The target is a DUF3791 domain-containing protein from Bacteroides.

Target sequence: MEQFSDNEIRYAVNSIAKDIITRLVEVEGLSILEAMRLFIQSETFAKLQNVKTGLVFQSYLYIYSFLENEMKKGISE

Starting antibody Fv, numbered sequentially along each chain: VH: EVQLVESGGGLVQPGGSLRLSCAASGFTSKYFATHWVRQAPGKGLEWVAATSEFLGSTTYADSVKGRFTISADTSKNTAYLQMNSLRAEDTAVYYCARSSLLAPFKIQYWGQGTLVTVSS VL: DIQMTQSPSSLSASVGDRVTITCRASQSVSNFLAWYQQKPGKAPKLLIYSATTLQSGVPSRFSGSRSGTDFTLTISSLQPEDFATYYCQQGKSGYTFGQGTKVEIK

The two are predicted to dock like this:
């Protein structure tokens, strides 16, 4: 049984996205537009939007670790 | 192993054009930015341009805006620098380099460079 | 463009010396600063990023620090393989390099 409405889930996703995009700007040095494009196009964002993954119920830093791992894939052998 | 190989350097007259290529191997991710950095003989490093196909972003140093165009072809894992209206001060070794999209200023991977000489 | 001013332009040092190189940004670049080493005929090698973070595989004798718009690269005990030219590079707006500092054998 879900305890939250679709609107509540959408607001939670948007709040997490704001936090992650802010970190990408402030820590990683991306522009706001670049940070938005990076995160919105990521597999991590797709998983965040899928309630079945449970990511929407985790801290933004935990979710950020998924993004970090995603961006490292395929850089080296 | 990761490798970047520049090609297309050579001798060209002032006002001419030249296209540099940067072939990448050992990279399987689209999560990178490509840079061109040049170094005139006996001089320091000068950043020229950067692009990321994933982000749709492209930036240029003021010294080359309107004359140089950076582009990429992800299907060939290759980036390009089209250089037009070349001047003597564009004479340099041109390095292709890559950074992760996390910390794009962290230019970790470099090629060995290709020499461009602009001379009469 | 943000200007990066390195000092000194060159220095002479002996193996074992402590070497300090400084870089001043014309405006705030936050922590978006990297240090590179370049040997003749070779591509630059990343040493430090985010002002203070040591790149993997770089010896611990290299360190970076920040005070406002002033950045410092320190080599605590110079080794023979450290004779090279060093560059700072900001990444706040564009990716501007300093003019370089050549470290030579005394």
């Amino acid at each position: 049984m879900e305890q939250f409405s679709d609107n509540e889930i959408r607001y939670a996703v948007n709040s997490i996205a704001k936090d992650i995009i802010t970190r990408l700007v402030e820590v990683e040095g991306l522009s706001i537009l670049e940070a938005m494009r990076l995160f919105i196009q990521s597999e991590t964002f797709a998983k965040l939007q899928n309630v079945k993954t449970g990511l929407v119920f985790q801290s933004y830093l935990y979710i950020y670790s998924f993004l970090e791992n995603e961006m490292k894939k395929g850089i080296s052998e | 192993e990761v490798q970047l190989v520049e090609s297309g350097g050579g001798l060209v007259q002032p006002g001419g054009s030249l296209r540099l290529s940067c072939a990448a191997s050992g990279f399987t991710s689209k999560y990178f930015a490509t840079h061109w950095v040049r170094q005139a003989p006996g001089k320091g490093l000068e950043w020229v341009a950067a692009t990321s196909e994933f982000l749709g972003s492209t930036t240029y140093a003021d010294s080359v805006k309107g004359r140089f165009t950076i582009s990429a072809d992800t299907s060939k894992n290759t980036a390009y620098l089209q250089m037009n209206s070349l001047r003597a001060e564009d004479t340099a070794v041109y390095y292709c380099a890559r950074s992760s999209l996390l910390a794009p200023f962290k230019i970790q991977y470099w090629g060995q460079g290709t020499l461009v000489t602009v001379s009469s | 463009d943000i200007q990066m001013t390195q000092s000194p332009s060159s220095l002479s040092a002996s193996v074992g010396d402590r070497v300090t190189i400084t870089c001043r940004a014309s405006q705030s670049v936050s922590n978006f600063l990297a240090w590179y080493q370049q040997k003749p005929g070779k591509a630059p090698k990343l040493l430090i990023y985010s002002a203070t973070t040591l790149q993997s595989g770089v010896p611990s004798r290299f360190s970076g620090s920040r005070s406002g718009t002033d950045f410092t690269l320190t080599i605590s005990s110079l080794q023979p393989e450290d004779f090279a030219t060093y560059y700072c590079q900001q990444g706040k707006s564009g990716y501007t390099f300093g003019q370089g500092t050549k470290v030579e054998i005394k």

All structures and binding outcomes here are computed predictions, not laboratory measurements.

## Candidate 1: A103N and F32W

Heavy-chain A103N replaces an alanine that grazes target Glu28 and Leu30, while light-chain F32W enlarges a ring lying along target Glu26 to Gly29. Binding is predicted to be strongly disfavoured relative to the start. No reliable pose emerges to explain why, and the start remains the running best.

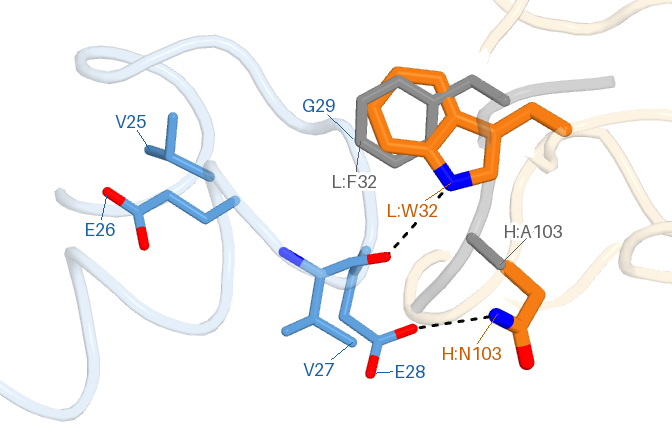
Light-chain F32W and heavy-chain A103N near target Val25 to Gly29, with old side chains gray, new ones orange and target residues blue. Throughout, dashed lines are the polar contacts of just the one model drawn; some don't hold up in repeat predictions, and the text doesn't count them.

## Candidate 2: F54T and P104F

Heavy-chain F54T removes a ring resting on target Leu38 and Gln41, and heavy-chain P104F replaces a proline against target Leu30. The predicted change in binding is a decrease. Thr54 keeps Leu38 and a backbone hydrogen bond to Gln41, but Phe104 finds no steady partner. Lost packing at either site may be responsible.

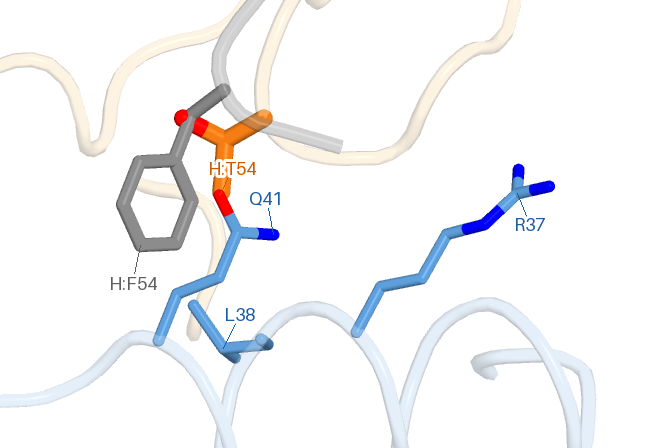
Heavy-chain F54T beside target Arg37, Leu38 and Gln41.

## Candidate 3: F54W and A103K

Heavy-chain F54W enlarges that same ring, and heavy-chain A103K lengthens the alanine near target Glu28. Modelled binding probably improves, making this the running best. Trp54 extends its packing to target Ser42, while Lys103 forms a salt bridge with Glu28. Broader coverage and charge pairing could both contribute.

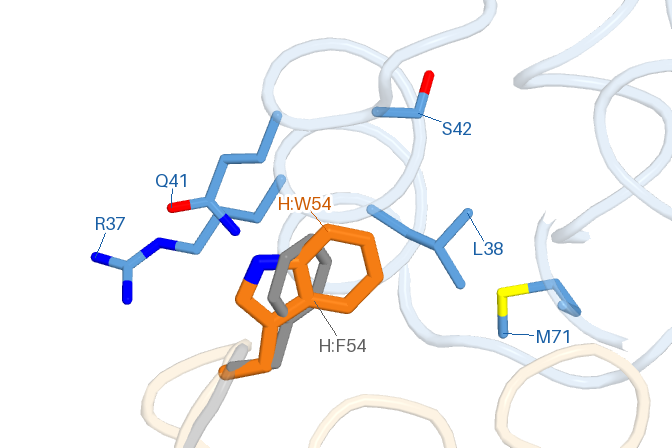
Heavy-chain F54W beside target Leu38, Gln41 and Ser42.

## Candidate 4: Y31D and G56Q

Heavy-chain Y31D replaces a tyrosine now lying on target Met71, Lys73 and Gly74, and heavy-chain G56Q replaces a glycine skimming target Arg37. Predicted binding is sharply reduced. Gln56 engages Arg37, but Asp31 holds no steady contact, suggesting that a short acid cannot cover the tyrosine's patch.

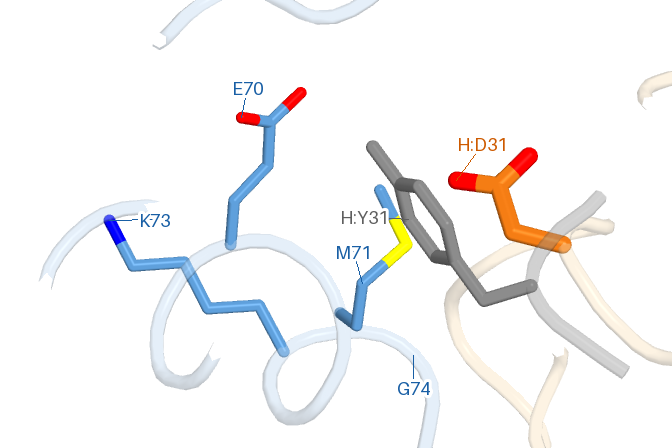
Heavy-chain Y31D near target Met71, Lys73 and Gly74.

## Candidate 5: G26W and Y31I

Heavy-chain G26W replaces a glycine whose backbone hydrogen-bonds to that of target Ser76. Heavy-chain Y31I removes the ring over target Met71, Lys73 and Gly74. The interaction is expected to be heavily disfavoured. Trp26 touches Ser76 without the hydrogen bond, and Ile31 misses Lys73. Either loss could matter.

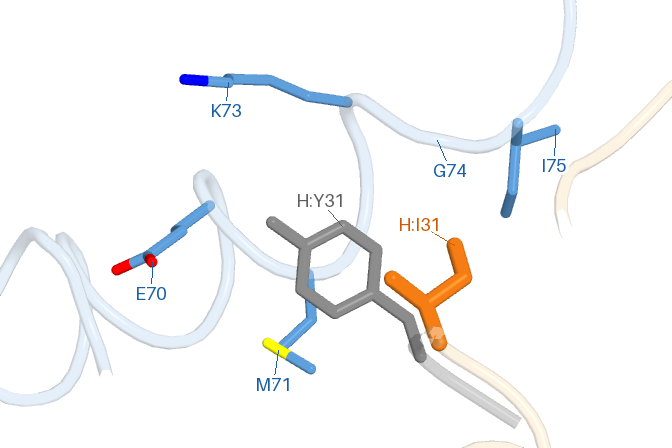
Heavy-chain Y31I near target Met71, Lys73 and Gly74.

## Candidate 6: F27Y and F32S

Heavy-chain F27Y alters a residue brushing target Gly74, and light-chain F32S removes the ring along target Glu26 to Gly29. The computed effect is a drop in binding. Tyr27 meets target Ile75, while Ser32 hydrogen-bonds to the backbone of target Val27, probably a poor trade for broad packing.

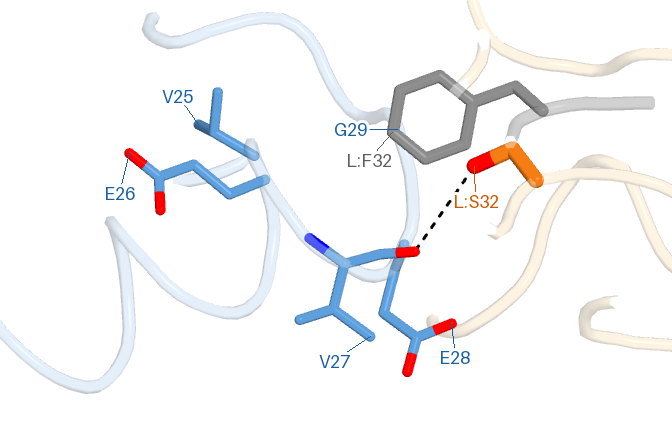
Light-chain F32S beside target Val25 to Gly29.

## Candidate 7: L101F

Heavy-chain L101F enlarges a leucine in loose contact with target Leu30, Leu38 and Met71. Binding deteriorates greatly in the prediction. Phe101 settles against target Met71 and Lys72, but the heavy chain loses backbone hydrogen bonds to target Ser76 and Gln41. The ring seems to shift how the antibody sits, so a local gain costs contacts elsewhere.

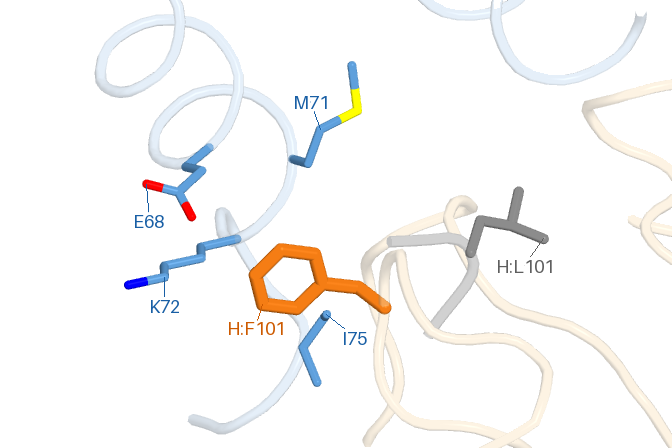
Heavy-chain L101F near target Met71 and Lys72, with the old binder laid onto the new pose.

## Candidate 8: Y31K and L55H

Heavy-chain Y31K replaces the tyrosine by target Met71 and Lys73, and heavy-chain L55H replaces a leucine nestled against target Glu34, Arg37 and Leu38. Expected binding is much reduced, with no dependable pose. Both swaps put more polar groups at packing sites, which may be the cause.

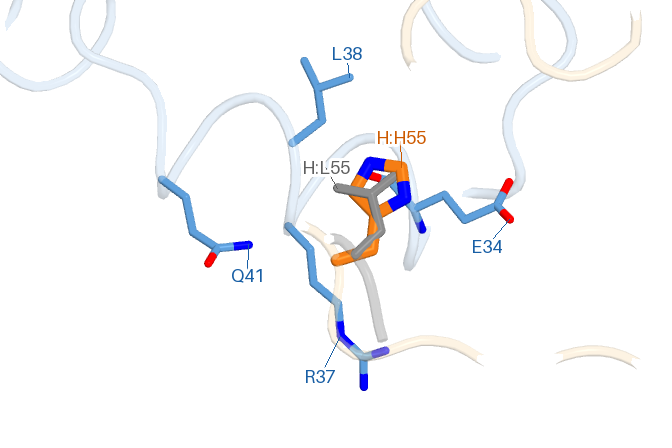
Heavy-chain L55H near target Glu34, Arg37 and Leu38.

## Candidate 9: L102K and F105N

Heavy-chain L102K puts a charge where leucine meets target Leu38, Leu67, Glu68 and Met71. Heavy-chain F105N removes a ring that hardly reaches target Glu28. Binding is predicted to be strongly disfavoured. The pose is uncertain, but burying lysine among mostly hydrophobic neighbours would plausibly be costly.

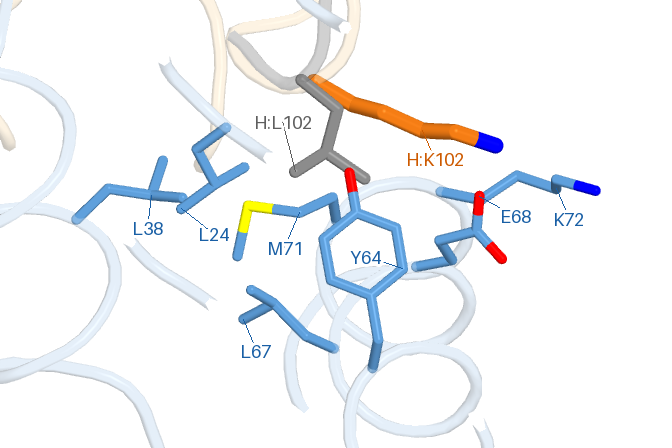
Heavy-chain L102K among target Leu38, Leu67, Glu68 and Met71.

## Candidate 10: F32M

Light-chain F32M exchanges the ring along target Glu26 to Gly29 for a flexible side chain. The predicted change is an increase in binding, and the swap joins the running best. Met32 covers the same stretch, while heavy-chain Leu101 and Lys103 gain packing against target Leu38 and Glu28, respectively. Methionine may mould to this surface and let the neighbouring loop settle.

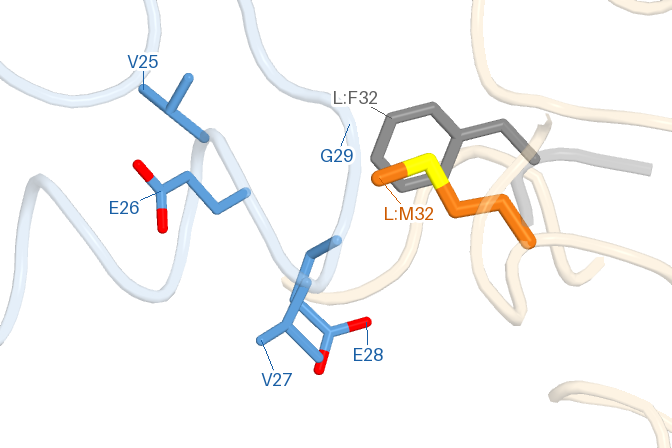
Light-chain F32M beside target Val25 to Gly29.

## Candidate 11: Y31P and G91R

Heavy-chain Y31P replaces the tyrosine on target Met71, Lys73 and Gly74, and light-chain G91R replaces a glycine grazing target Gly29. Modelled binding deteriorates badly. Arg91 gains a salt bridge to target Glu34, but Pro31 keeps only Met71, and light-chain Met32 loses target Val27 and Glu28. The new charge pair apparently cannot repay the lost packing.

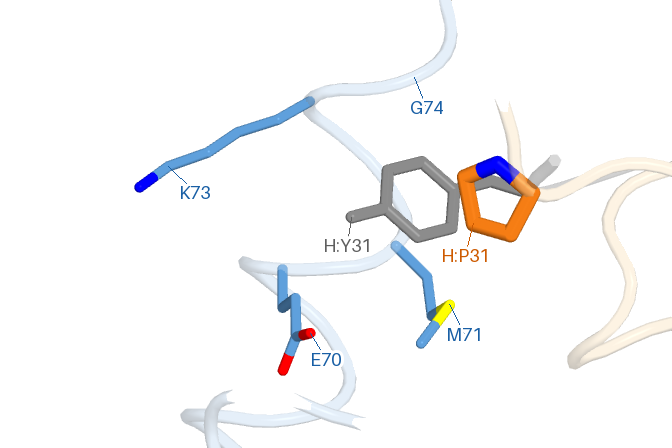
Heavy-chain Y31P near target Met71, Lys73 and Gly74.

## Candidate 12: G56H and S30L

Heavy-chain G56H and light-chain S30L change residues that only brush target Arg37 and Glu26, respectively. Predicted binding is about unchanged, and neither swap is kept. His56 hydrogen-bonds to Arg37 through its backbone, and Leu30 stays marginal, so these side chains seem to add little.

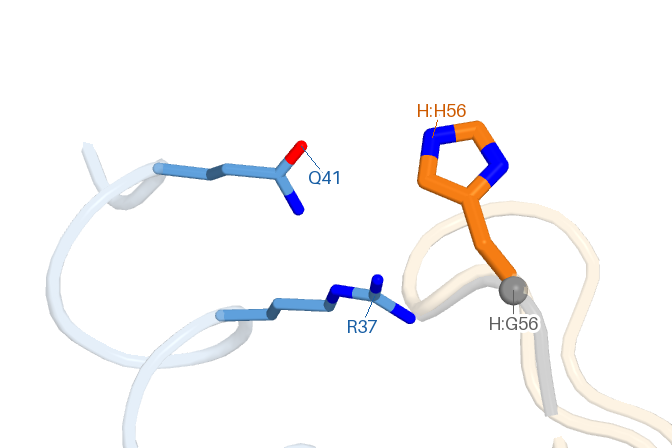
Heavy-chain G56H beside target Arg37 and Gln41.

## Candidate 13: K103M and M32F

Heavy-chain K103M removes the charge paired with target Glu28, and light-chain M32F restores the ring along target Glu26 to Gly29. The interaction is computed to be heavily disfavoured. Met103 scarcely reaches Glu28, and Phe32 no longer rests on it. The fall looks larger than undoing candidate 10 would explain, suggesting that the salt bridge matters.

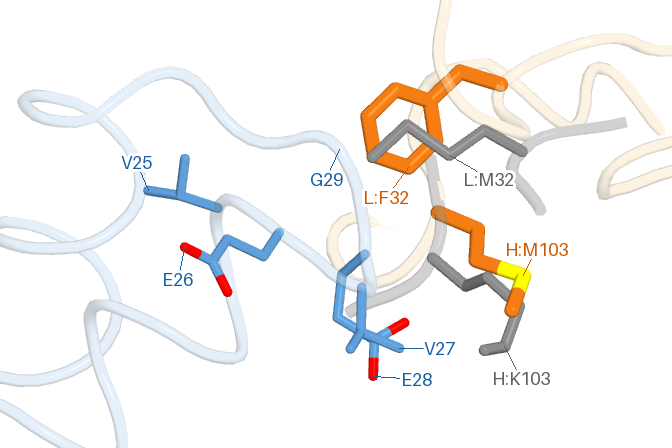
Light-chain M32F and heavy-chain K103M near target Val25 to Gly29.

## Candidate 14: W54Y and M32F

Heavy-chain W54Y replaces the tryptophan now on target Leu38, Gln41 and Met71, and light-chain M32F again replaces the methionine along target Glu26 to Gly29. The expected effect is a decrease in binding. Tyr54 adds hydrogen bonds to the target backbone but loses Met71, and heavy-chain Ser57 releases target Glu34. Still, the light-chain reversal alone might explain the decline.

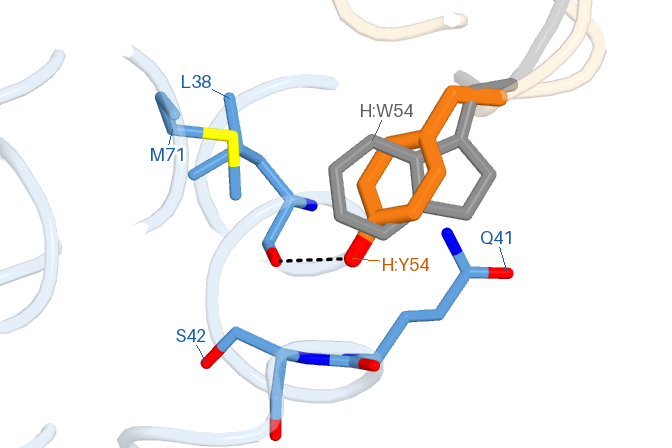
Heavy-chain W54Y beside target Leu38, Gln41, Ser42 and Met71.

## Candidate 15: F27L and W54R

Heavy-chain F27L changes the residue skimming target Gly74, and heavy-chain W54R replaces the ring on target Leu38, Gln41 and Met71. Modelled binding probably persists about unchanged, so the running best stands. Both new side chains touch the target only lightly. The contacts do not explain why losing the tryptophan's packing is tolerated.

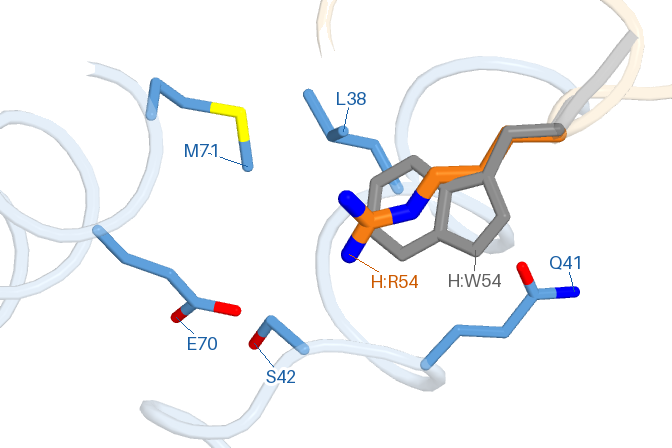
Heavy-chain W54R near target Leu38, Gln41, Ser42 and Met71.

## Candidate 16: T28N and S100K

Heavy-chain T28N changes a residue hydrogen-bonded backbone to backbone with target Gly74, and heavy-chain S100K changes one with no steady target contact. Predicted binding is improved, and both swaps enter the running best. Asn28 keeps the same contacts and Lys100 gains none, although heavy-chain Val2 now meets target Ile75 and heavy-chain Trp54 hydrogen-bonds to the backbone of target Leu38. Other contacts are lost, and the benefit, perhaps indirect, cannot be assigned to either swap.

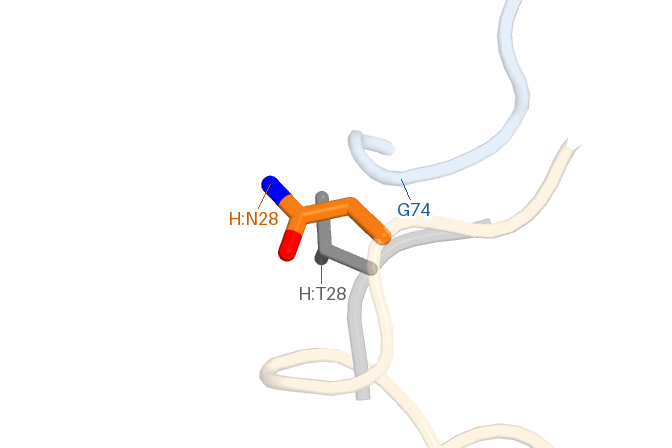
Heavy-chain T28N beside target Gly74.

## Candidate 17: W54N and P104E

Heavy-chain W54N removes the ring spanning target Leu38, Gln41, Ser42 and Met71, and heavy-chain P104E replaces the proline on target Leu30. Binding is predicted to be strongly disfavoured. With no trustworthy pose, lost hydrophobic packing is only a plausible guess at the cause.

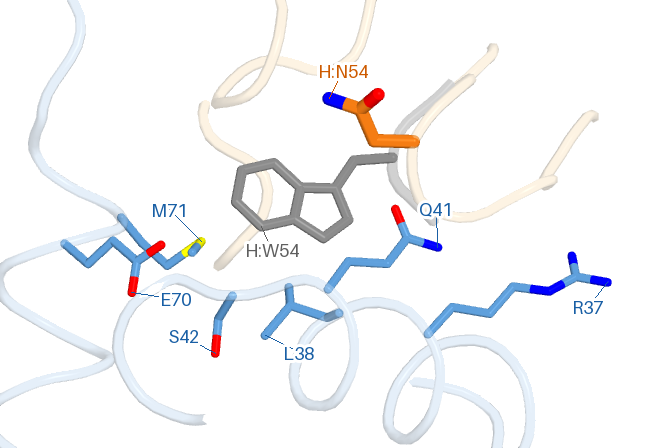
Heavy-chain W54N near target Leu38, Gln41, Ser42 and Met71.

## Candidate 18: N28D and F105W

Heavy-chain N28D adds a charge beside target Gly74, and heavy-chain F105W enlarges the ring grazing target Glu28. Essentially no change in binding is predicted, and neither swap is kept. Asp28 preserves the backbone bond to Gly74, and Trp105 hydrogen-bonds to the backbone of Glu28, a gain perhaps offset by packing lost elsewhere.

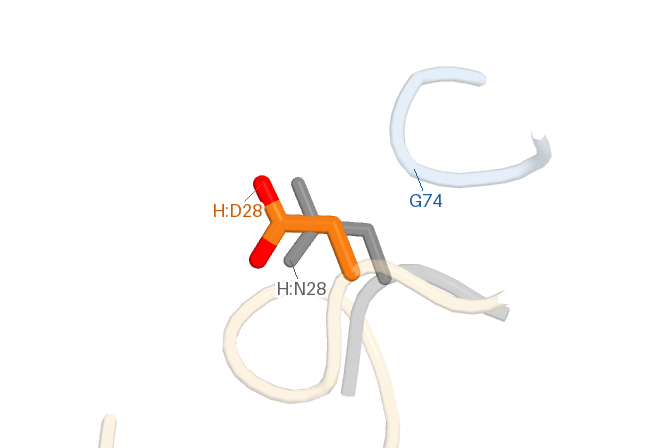
Heavy-chain N28D beside target Gly74.

## The final design

Candidate 16 is the overall best, carrying heavy-chain T28N, F54W, S100K and A103K with light-chain F32M. It is predicted to bind far better than the start, with a confidently modelled interface.

Final sequence: VH: EVQLVESGGGLVQPGGSLRLSCAASGFNSKYFATHWVRQAPGKGLEWVAATSEWLGSTTYADSVKGRFTISADTSKNTAYLQMNSLRAEDTAVYYCARSKLLKPFKIQYWGQGTLVTVSS VL: DIQMTQSPSSLSASVGDRVTITCRASQSVSNMLAWYQQKPGKAPKLLIYSATTLQSGVPSRFSGSRSGTDFTLTISSLQPEDFATYYCQQGKSGYTFGQGTKVEIK

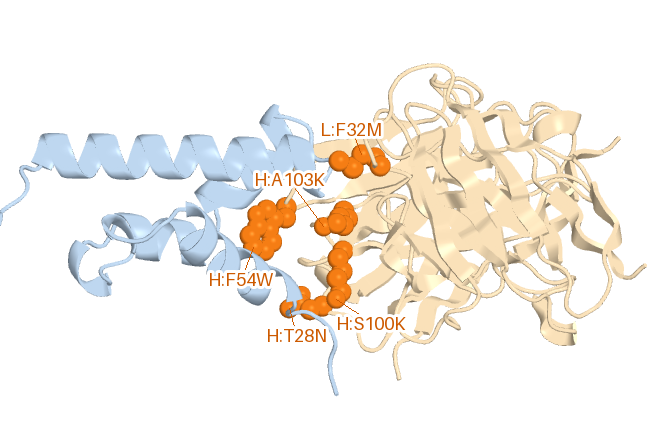
The final complex, with the target pale blue, the binder pale orange and side chains that differ from the start as orange spheres.

## What this target wants

Around target Glu28, the predictions favour a positive charge at heavy-chain 103 and flexible, hydrophobic methionine at light-chain 32. Across target Leu30, Leu38 and Met71, they favour keeping the nonpolar heavy-chain Leu55, Leu101, Leu102 and Pro104. Heavy-chain 54 appears to suit a large side chain: tryptophan packs broadly, though arginine is tolerated alongside F27L.

Near the target's C-terminus, the favoured design keeps heavy-chain Tyr31 and the backbone hydrogen bonds from heavy-chain 26 and 28. Every candidate replacing that tyrosine is predicted to bind far worse, although each carries a second swap.

The predictions argue against phenylalanine at heavy-chain 101, against small polar residues at packing sites, and against trading broad contact for an isolated hydrogen bond or salt bridge.